# Substitutions in a minibinder against the putative HNH nuclease YajD

The target is the putative HNH nuclease YajD from Bacillus.

Target sequence: MQPLTIPEIIKLYEQDKIIKFYKHPYWRKRIRMLALERDNSECQECKRKGKYSKGRNVHHIKELRDRPDLAYILSNLETLCIQCHNKEHGKEKNIVKKRCTIVDEERW

Starting minibinder sequence: QSMDALYAALHPIGTPEYDEALAYIIAQELSEREFERLYRNSAGADRAEMRRILRAYRRIRRQQ

Folding the sequences together gives this model.
Amino acid sequence: MQPLTIPEIIKLYEQDKIIKFYKHPYWRKRIRMLALERDNSECQECKRKGKYSKGRNVHHIKELRDRPDLAYILSNLETLCIQCHNKEHGKEKNIVKKRCTIVDEERW
Amino acid sequence: QSMDALYAALHPIGTPEYDEALAYIIAQELSEREFERLYRNSAGADRAEMRRILRAYRRIRRQQ
Repeated sequence: MQPLTIPEIIKLYEQDKIIKFYKHPYWRKRIRMLALERDNSECQECKRKGKYSKGRNVHHIKELRDRPDLAYILSNLETLCIQCHNKEHGKEKNIVKKRCTIVDEERW
Repeated sequence: QSMDALYAALHPIGTPEYDEALAYIIAQELSEREFERLYRNSAGADRAEMRRILRAYRRIRRQQ
């Protein structure tokens, strides 16, 4: 199974089709799983606050759009719970929650 | 897998080891012109980090 290349990721953004990156087997079955394993399936933001929450999503610390070169680099990934993940994306998105406007690796 | 290991390599952000590993990955996928374009047009990216990585990229290319 081969990862998407940097040019392919850039092209997905140009085509407004970045959801295909998050649905790609290399992300879902390889890299996301490595990040969850590293993070012991715990939300890293909650952990920094001395709390536990189950990790649900793997988040790009530097945004994928700005840094497609860091797409698969584990040091640019961290596991977040749904609440922390939505908070990060809620800063950039409207309040209208759609199950298909936020990439949810667990539902796809 | 070797790519998985490379992506998971122990590279604290901001170290020479991180810059070299990322430069190696980029060298597999982008020409120098394409990488310079990514660097030049990057919004919100850390320009100092990308400059270091580009230097490592050029070293890798010269040794190949």

The structures and binding effects described here, however plausible, are computed predictions and have not been measured.

(1) The first mutant changes E to K at position 49, in helix 4 of the binder, and is predicted to be severely damaging relative to the starting design. Binder E49 forms salt bridges with target K62 and R67, whereas the lysine mutant cannot be placed reliably on the target. The likely cause is charge reversal, which sets a positive side chain against two positive partners. The starting design remains the current lead.

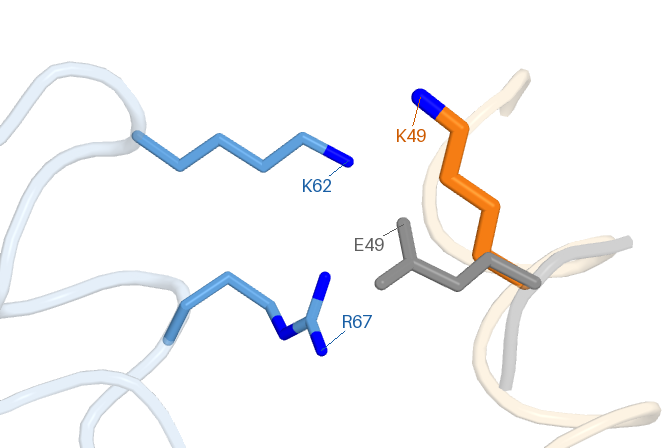
E to K at position 49, overlaid on the earlier pose, with the old side chain in gray, the new one in orange and target K62 and R67 in blue. Each close-up shows one of several predicted models, with close polar atoms joined by dashes; only those that persist from model to model count as bonds in the text.

(2) Substituting E to D at position 49 is also predicted to be highly damaging. Aspartate retains the negative charge that pairs with target K62 and R67, yet no dependable complex emerges. Its side chain is one methylene shorter, which suggests that this site requires reach as well as charge.

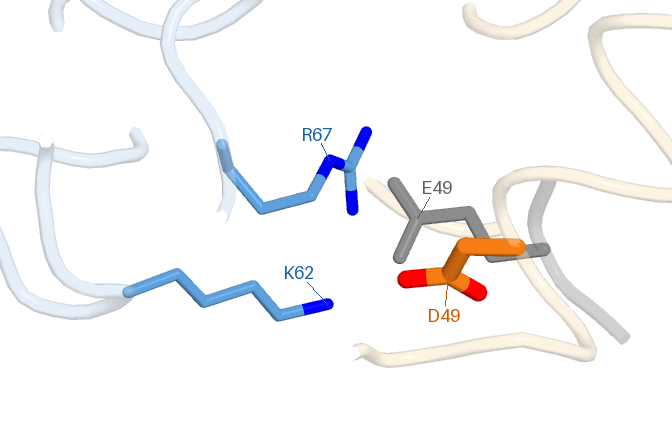
E to D at position 49, shown with target K62 and R67.

(3) A to D at position 45, in helix 4, is predicted to be strongly damaging. Binder A45 only grazes target R67, and with aspartate the binding mode becomes uncertain. An acid beside an arginine might seem favorable, but there may be too little room here for a larger group that must also shed water. The sparse contacts do not settle the cause.

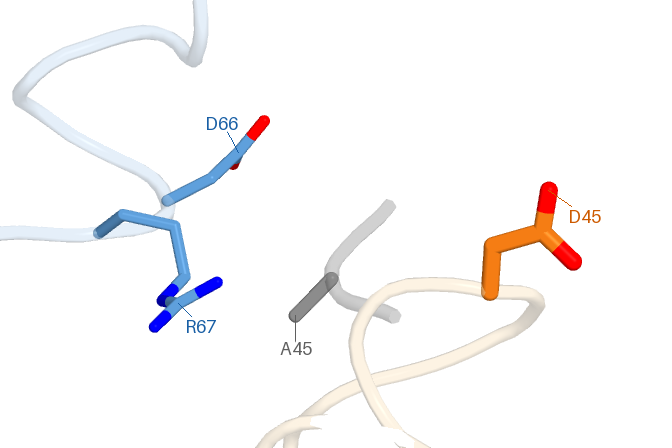
A to D at position 45, overlaid on the earlier pose beside target D66 and R67.

(4) In the loop before helix 4, A to H at position 43 is predicted to be severely damaging. The alanine makes marginal contact with target D66, and the histidine mutant has no well-defined position on the target. So slight a contact does not explain the loss, although a bulky ring could disturb the shape of the loop.

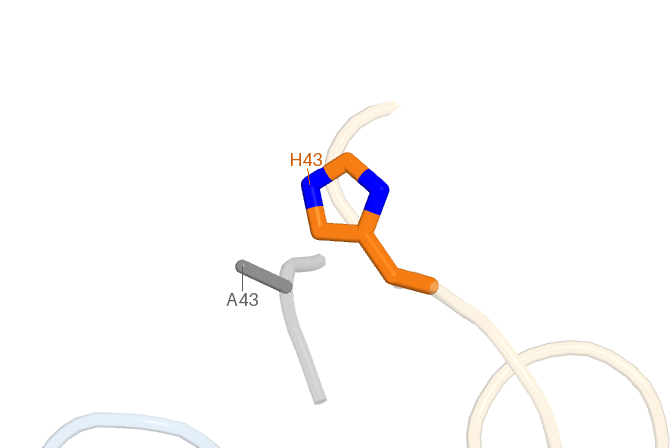
A to H at position 43, overlaid on the earlier pose, with no target residue near enough to be drawn.

(5) The mutant with I to P at position 13 is predicted to be advantageous. This binder loop residue rests against target S75 both before and after the substitution, while the main-chain hydrogen bond between binder Y7 and target L74 is lost. The contacts therefore do not account for the gain. One possibility is that proline, whose ring restricts backbone rotation, steadies the loop in a useful shape. The mutant becomes the current lead, and P13 is carried forward.

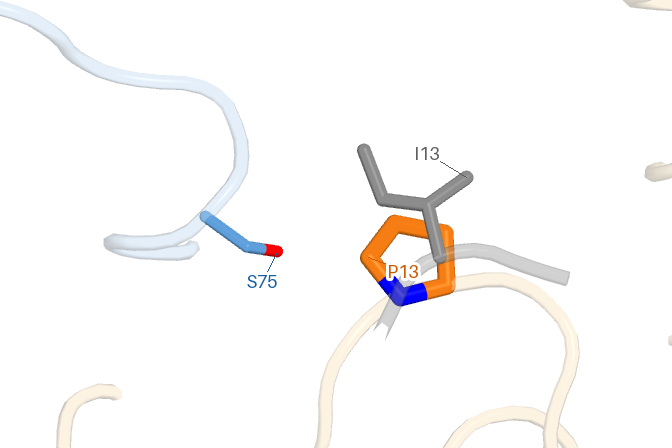
I to P at position 13, shown with target S75.

(6) Against the new lead, E to M at position 29, in helix 2, is predicted to be highly damaging. Binder E29 lies against target T5 and I6 and forms a hydrogen bond to the backbone of I6. The methionine mutant yields no trustworthy docked structure. Methionine has a similar length but is a poor hydrogen-bond acceptor, so packing alone appears insufficient here.

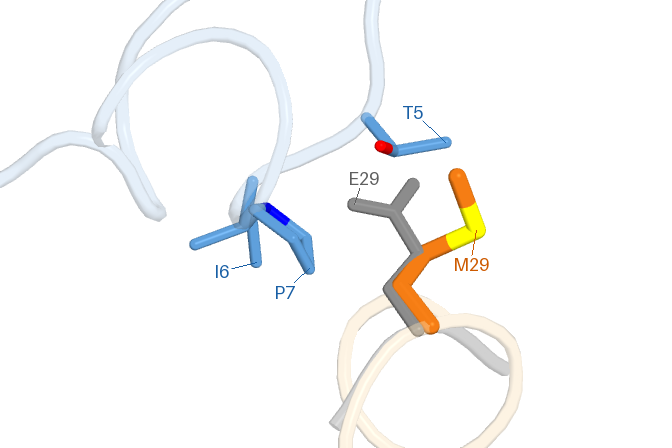
E to M at position 29, overlaid on the earlier pose beside target T5, I6 and P7.

(7) E to K at position 29 is likewise predicted to be severely damaging, and the binder again lacks a reliable placement. Lysine has a long aliphatic stem that could lie along target T5 and I6, but its charged amine cannot accept a hydrogen bond. This supports the inference that the target backbone at I6 needs an acceptor such as the glutamate carboxylate.

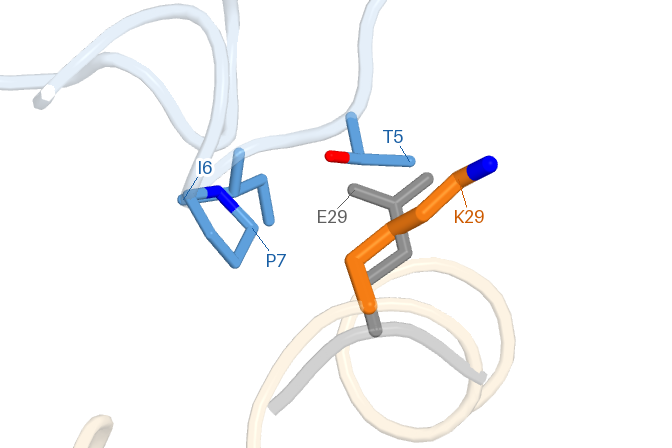
E to K at position 29, superimposed on the earlier pose with target T5, I6 and P7.

(8) Shortening L to A at position 30, in the loop after helix 2, is predicted to be strongly damaging. The leucine covers target I6 and P7, and without it the model finds no convincing complex. A methyl group is probably too small to shield this nonpolar patch, which adjoins the hydrogen bond made by binder E29.

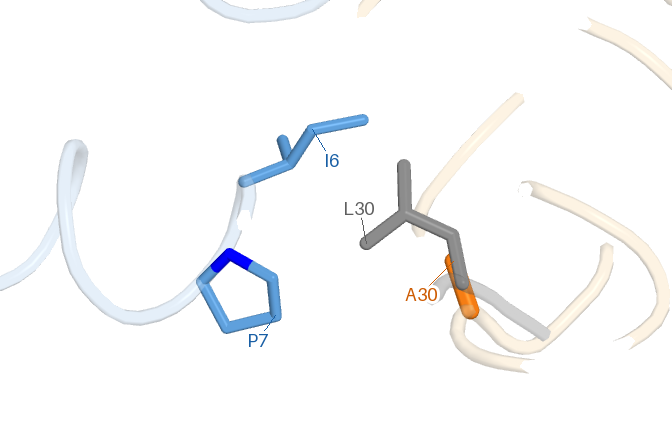
L to A at position 30, overlaid on the earlier pose beside target I6 and P7.

(9) In helix 3, L to N at position 38 is predicted to be highly damaging. Binder L38 sits against the ring of target P68, while the asparagine mutant has no secure binding mode. The proline ring offers a nonpolar surface, so a polar amide would probably give up water there without finding a replacement partner.

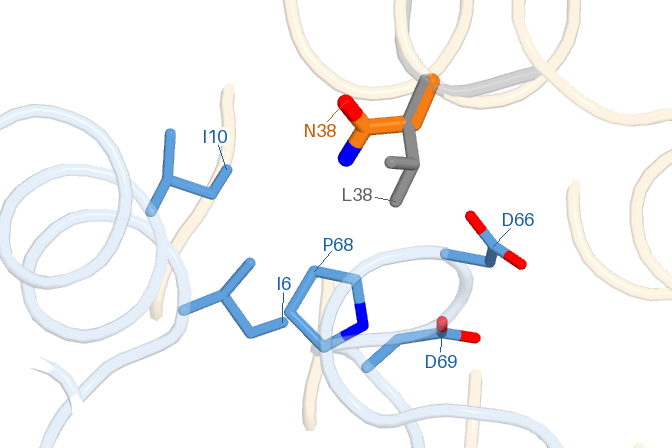
L to N at position 38, overlaid on the earlier pose among target I6, I10, D66, P68 and D69.

(10) L to N at position 10, in the loop after helix 1, is predicted to be strongly advantageous. The leucine contacts target I73. Asparagine instead forms hydrogen bonds to target R38 and the backbone of target S75, and lies against target L74. Elsewhere, binder D4 gains packing with target Y26, and binder Y7 reaches target P3 and recovers its main-chain bond to L74, although binder P13 loses contact with S75. An amide can both donate and accept hydrogen bonds, which probably suits these polar groups and helps seat helix 1. The contrast with position 38 shows how much the same substitution depends on its surroundings. This mutant, carrying N10 and P13, becomes the current lead.

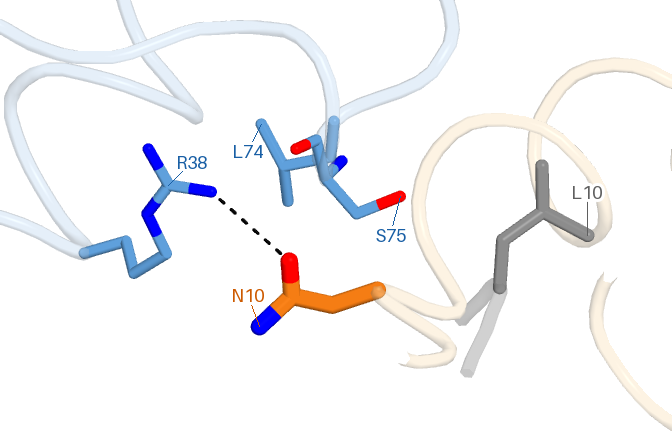
L to N at position 10, with the old binder overlaid on the new pose beside target R38, L74 and S75.

(11) E to D at position 49, now made in the lead carrying N10 and P13, is again predicted to be severely damaging. In this background binder E49 forms a salt bridge with target R67, whereas aspartate scarcely reaches that residue. The result reinforces the inference that length matters, and the added contacts around binder N10 evidently do not make the glutamate dispensable.

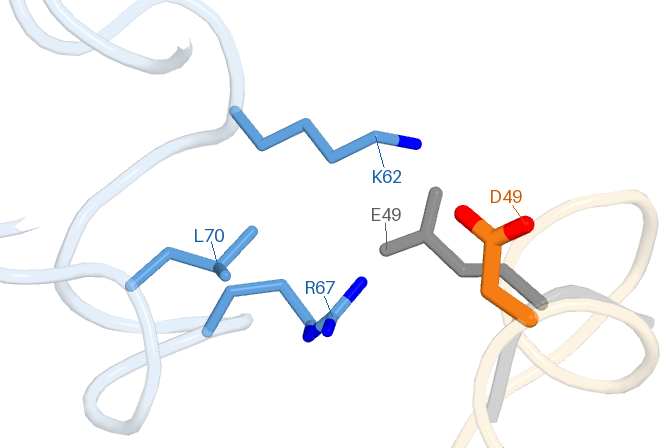
E to D at position 49, shown with target K62, R67 and L70.

(12) The loop substitution H to R at position 11 is predicted to be tolerated, leaving the mutant about level with the current lead. Both residues form a hydrogen bond to target S75 through their own backbone, which may be why one large polar side chain can stand in for another. With no clear gain, H11 is retained.

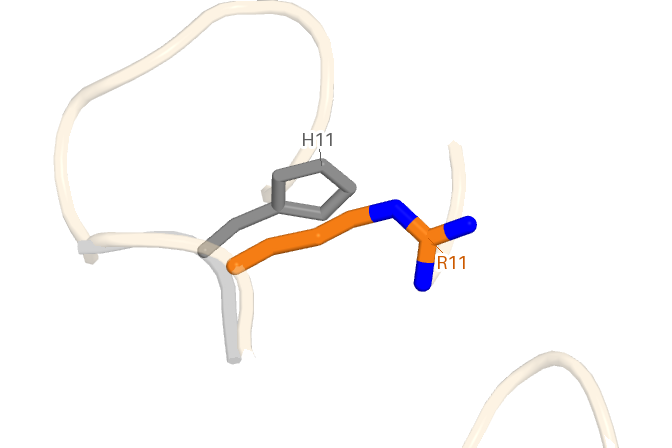
H to R at position 11, with no target residue close enough to appear.

(13) The mutant with E to T at position 29 is predicted to be highly damaging. Glutamate still packs against target T5 and I6 and bonds to the I6 backbone in the current lead, but threonine gives no dependable complex. Its hydroxyl can accept a hydrogen bond, though probably not from so short a side chain. Together with the methionine and lysine mutants, this points to a need for both length and a strong acceptor.

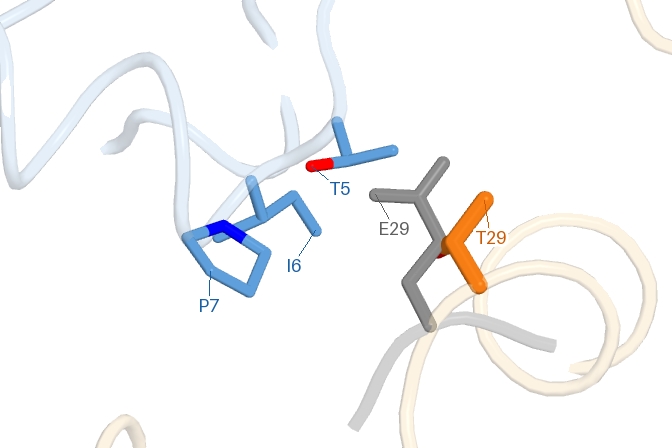
E to T at position 29, shown with target T5, I6 and P7.

(14) D to Q at position 46, in helix 4, is predicted to be strongly damaging. Binder D46 has no persistent target contact in the current lead, yet the glutamine mutant cannot be docked with confidence, so direct contacts leave the result unexplained. The negative charge may help attract nearby target K62 and R67, or the aspartate may stabilize the start of its own helix.

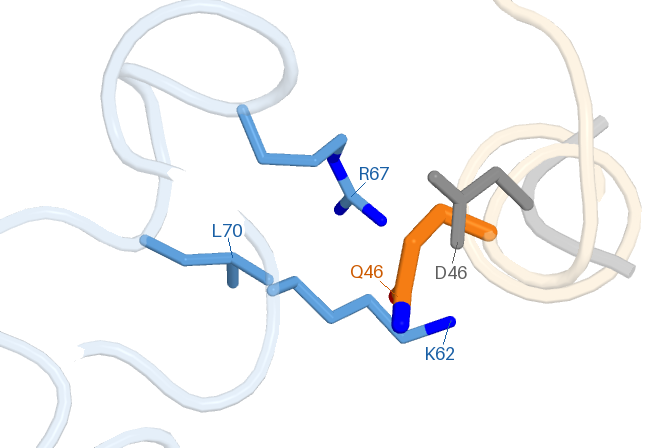
D to Q at position 46, overlaid on the earlier pose beside target K62, R67 and L70.

(15) Changing H to S at position 11 is predicted to be damaging. The backbone hydrogen bond from binder H11 to target S75 disappears, and serine makes no lasting contact in its place. Since arginine preserves that bond, a larger side chain may help indirectly by holding the loop in the required conformation.

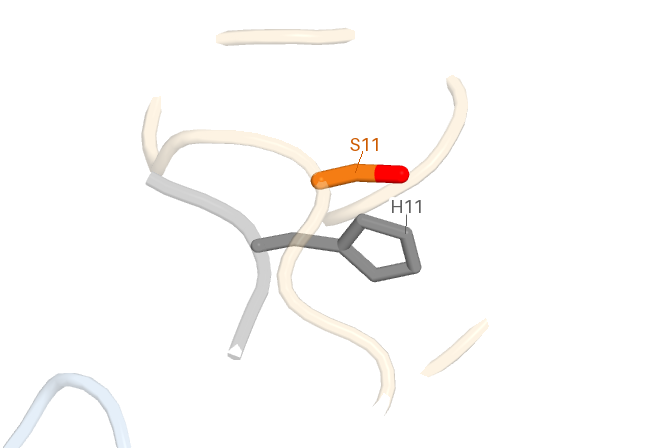
H to S at position 11, with no target residue within drawing distance.

(16) In helix 2, I to W at position 26 is predicted to be severely damaging. Tryptophan keeps the isoleucine's contact with target D69 and even adds a hydrogen bond to it. However, binder L22 loses contact with D69, and binder L38 comes away from both target P68 and D69. The large indole probably wedges the surfaces apart, costing more in neighboring packing than the new bond returns.

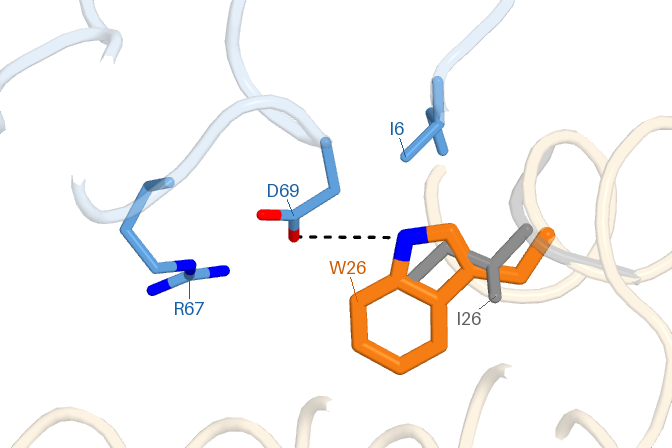
I to W at position 26, shown with target I6, R67 and D69.

(17) L to V at position 22, also in helix 2, is predicted to be advantageous. Leucine touches target D69 and L70, whereas valine keeps L70 and exchanges D69 for target I73. The smaller, branched side chain thus lies against two hydrophobic residues, plausibly a better match than a surface that includes a carboxylate. This mutant becomes the current lead.

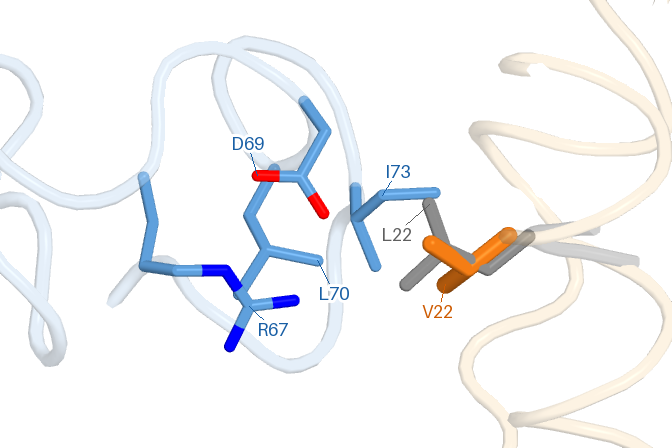
L to V at position 22, shown with target R67, D69, L70 and I73.

The best design overall is mutant 17, which combines L to N at position 10, I to P at position 13 and L to V at position 22. Together these substitutions are predicted to be strongly advantageous over the starting design, and the interface is modelled with confidence.

Final minibinder sequence: QSMDALYAANHPPGTPEYDEAVAYIIAQELSEREFERLYRNSAGADRAEMRRILRAYRRIRRQQ

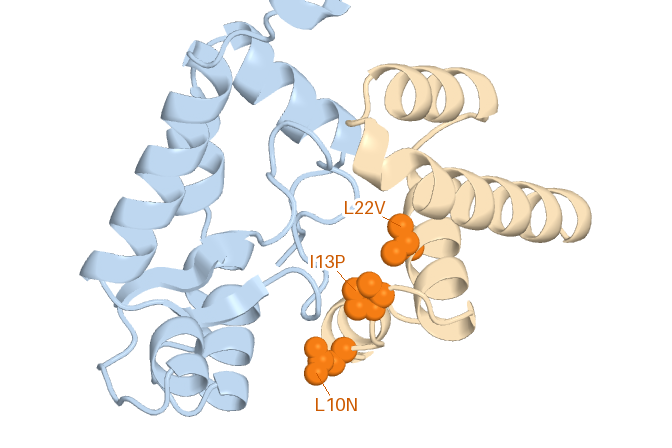
The whole final complex, with the target in pale blue, the binder in pale orange and the side chains that differ from the start as orange spheres.

The predictions favor a binder that combines closely fitted nonpolar packing with well-placed polar groups. In helix 1 of the final model, binder D4 hydrogen-bonds to target Y26 and forms a salt bridge with target R30. Binder Y7 nestles among target P3, Y26, I31 and Y72 while bonding to the backbone of L74. An acid and an aromatic residue appear to suit these sites, although neither position is varied. In the following loop, the predictions favor asparagine at binder position 10 to engage target R38 and S75, a large side chain such as histidine or arginine at 11, and proline at 13.

Along target P68 to I73, the models favor aliphatic binder residues of moderate size: valine at 22, isoleucine at 26 and leucine at 38. Target T5 to P7 is best served by glutamate at binder position 29, as a long hydrogen-bond acceptor, and leucine at 30 as a nonpolar cover. The basic pair of target K62 and R67 calls for acids. Binder D46 and E49 each form salt bridges with both in the final model, and binder M50 rests against R67.

The predictions argue against removing negative charge at binder positions 29, 46 and 49, shortening the side chains at 11, 30 and 49, or placing a polar amide at 38. They also favor keeping alanine at 43 and 45 and avoiding a bulky ring at 26, where an extra hydrogen bond comes at the expense of the surrounding fit.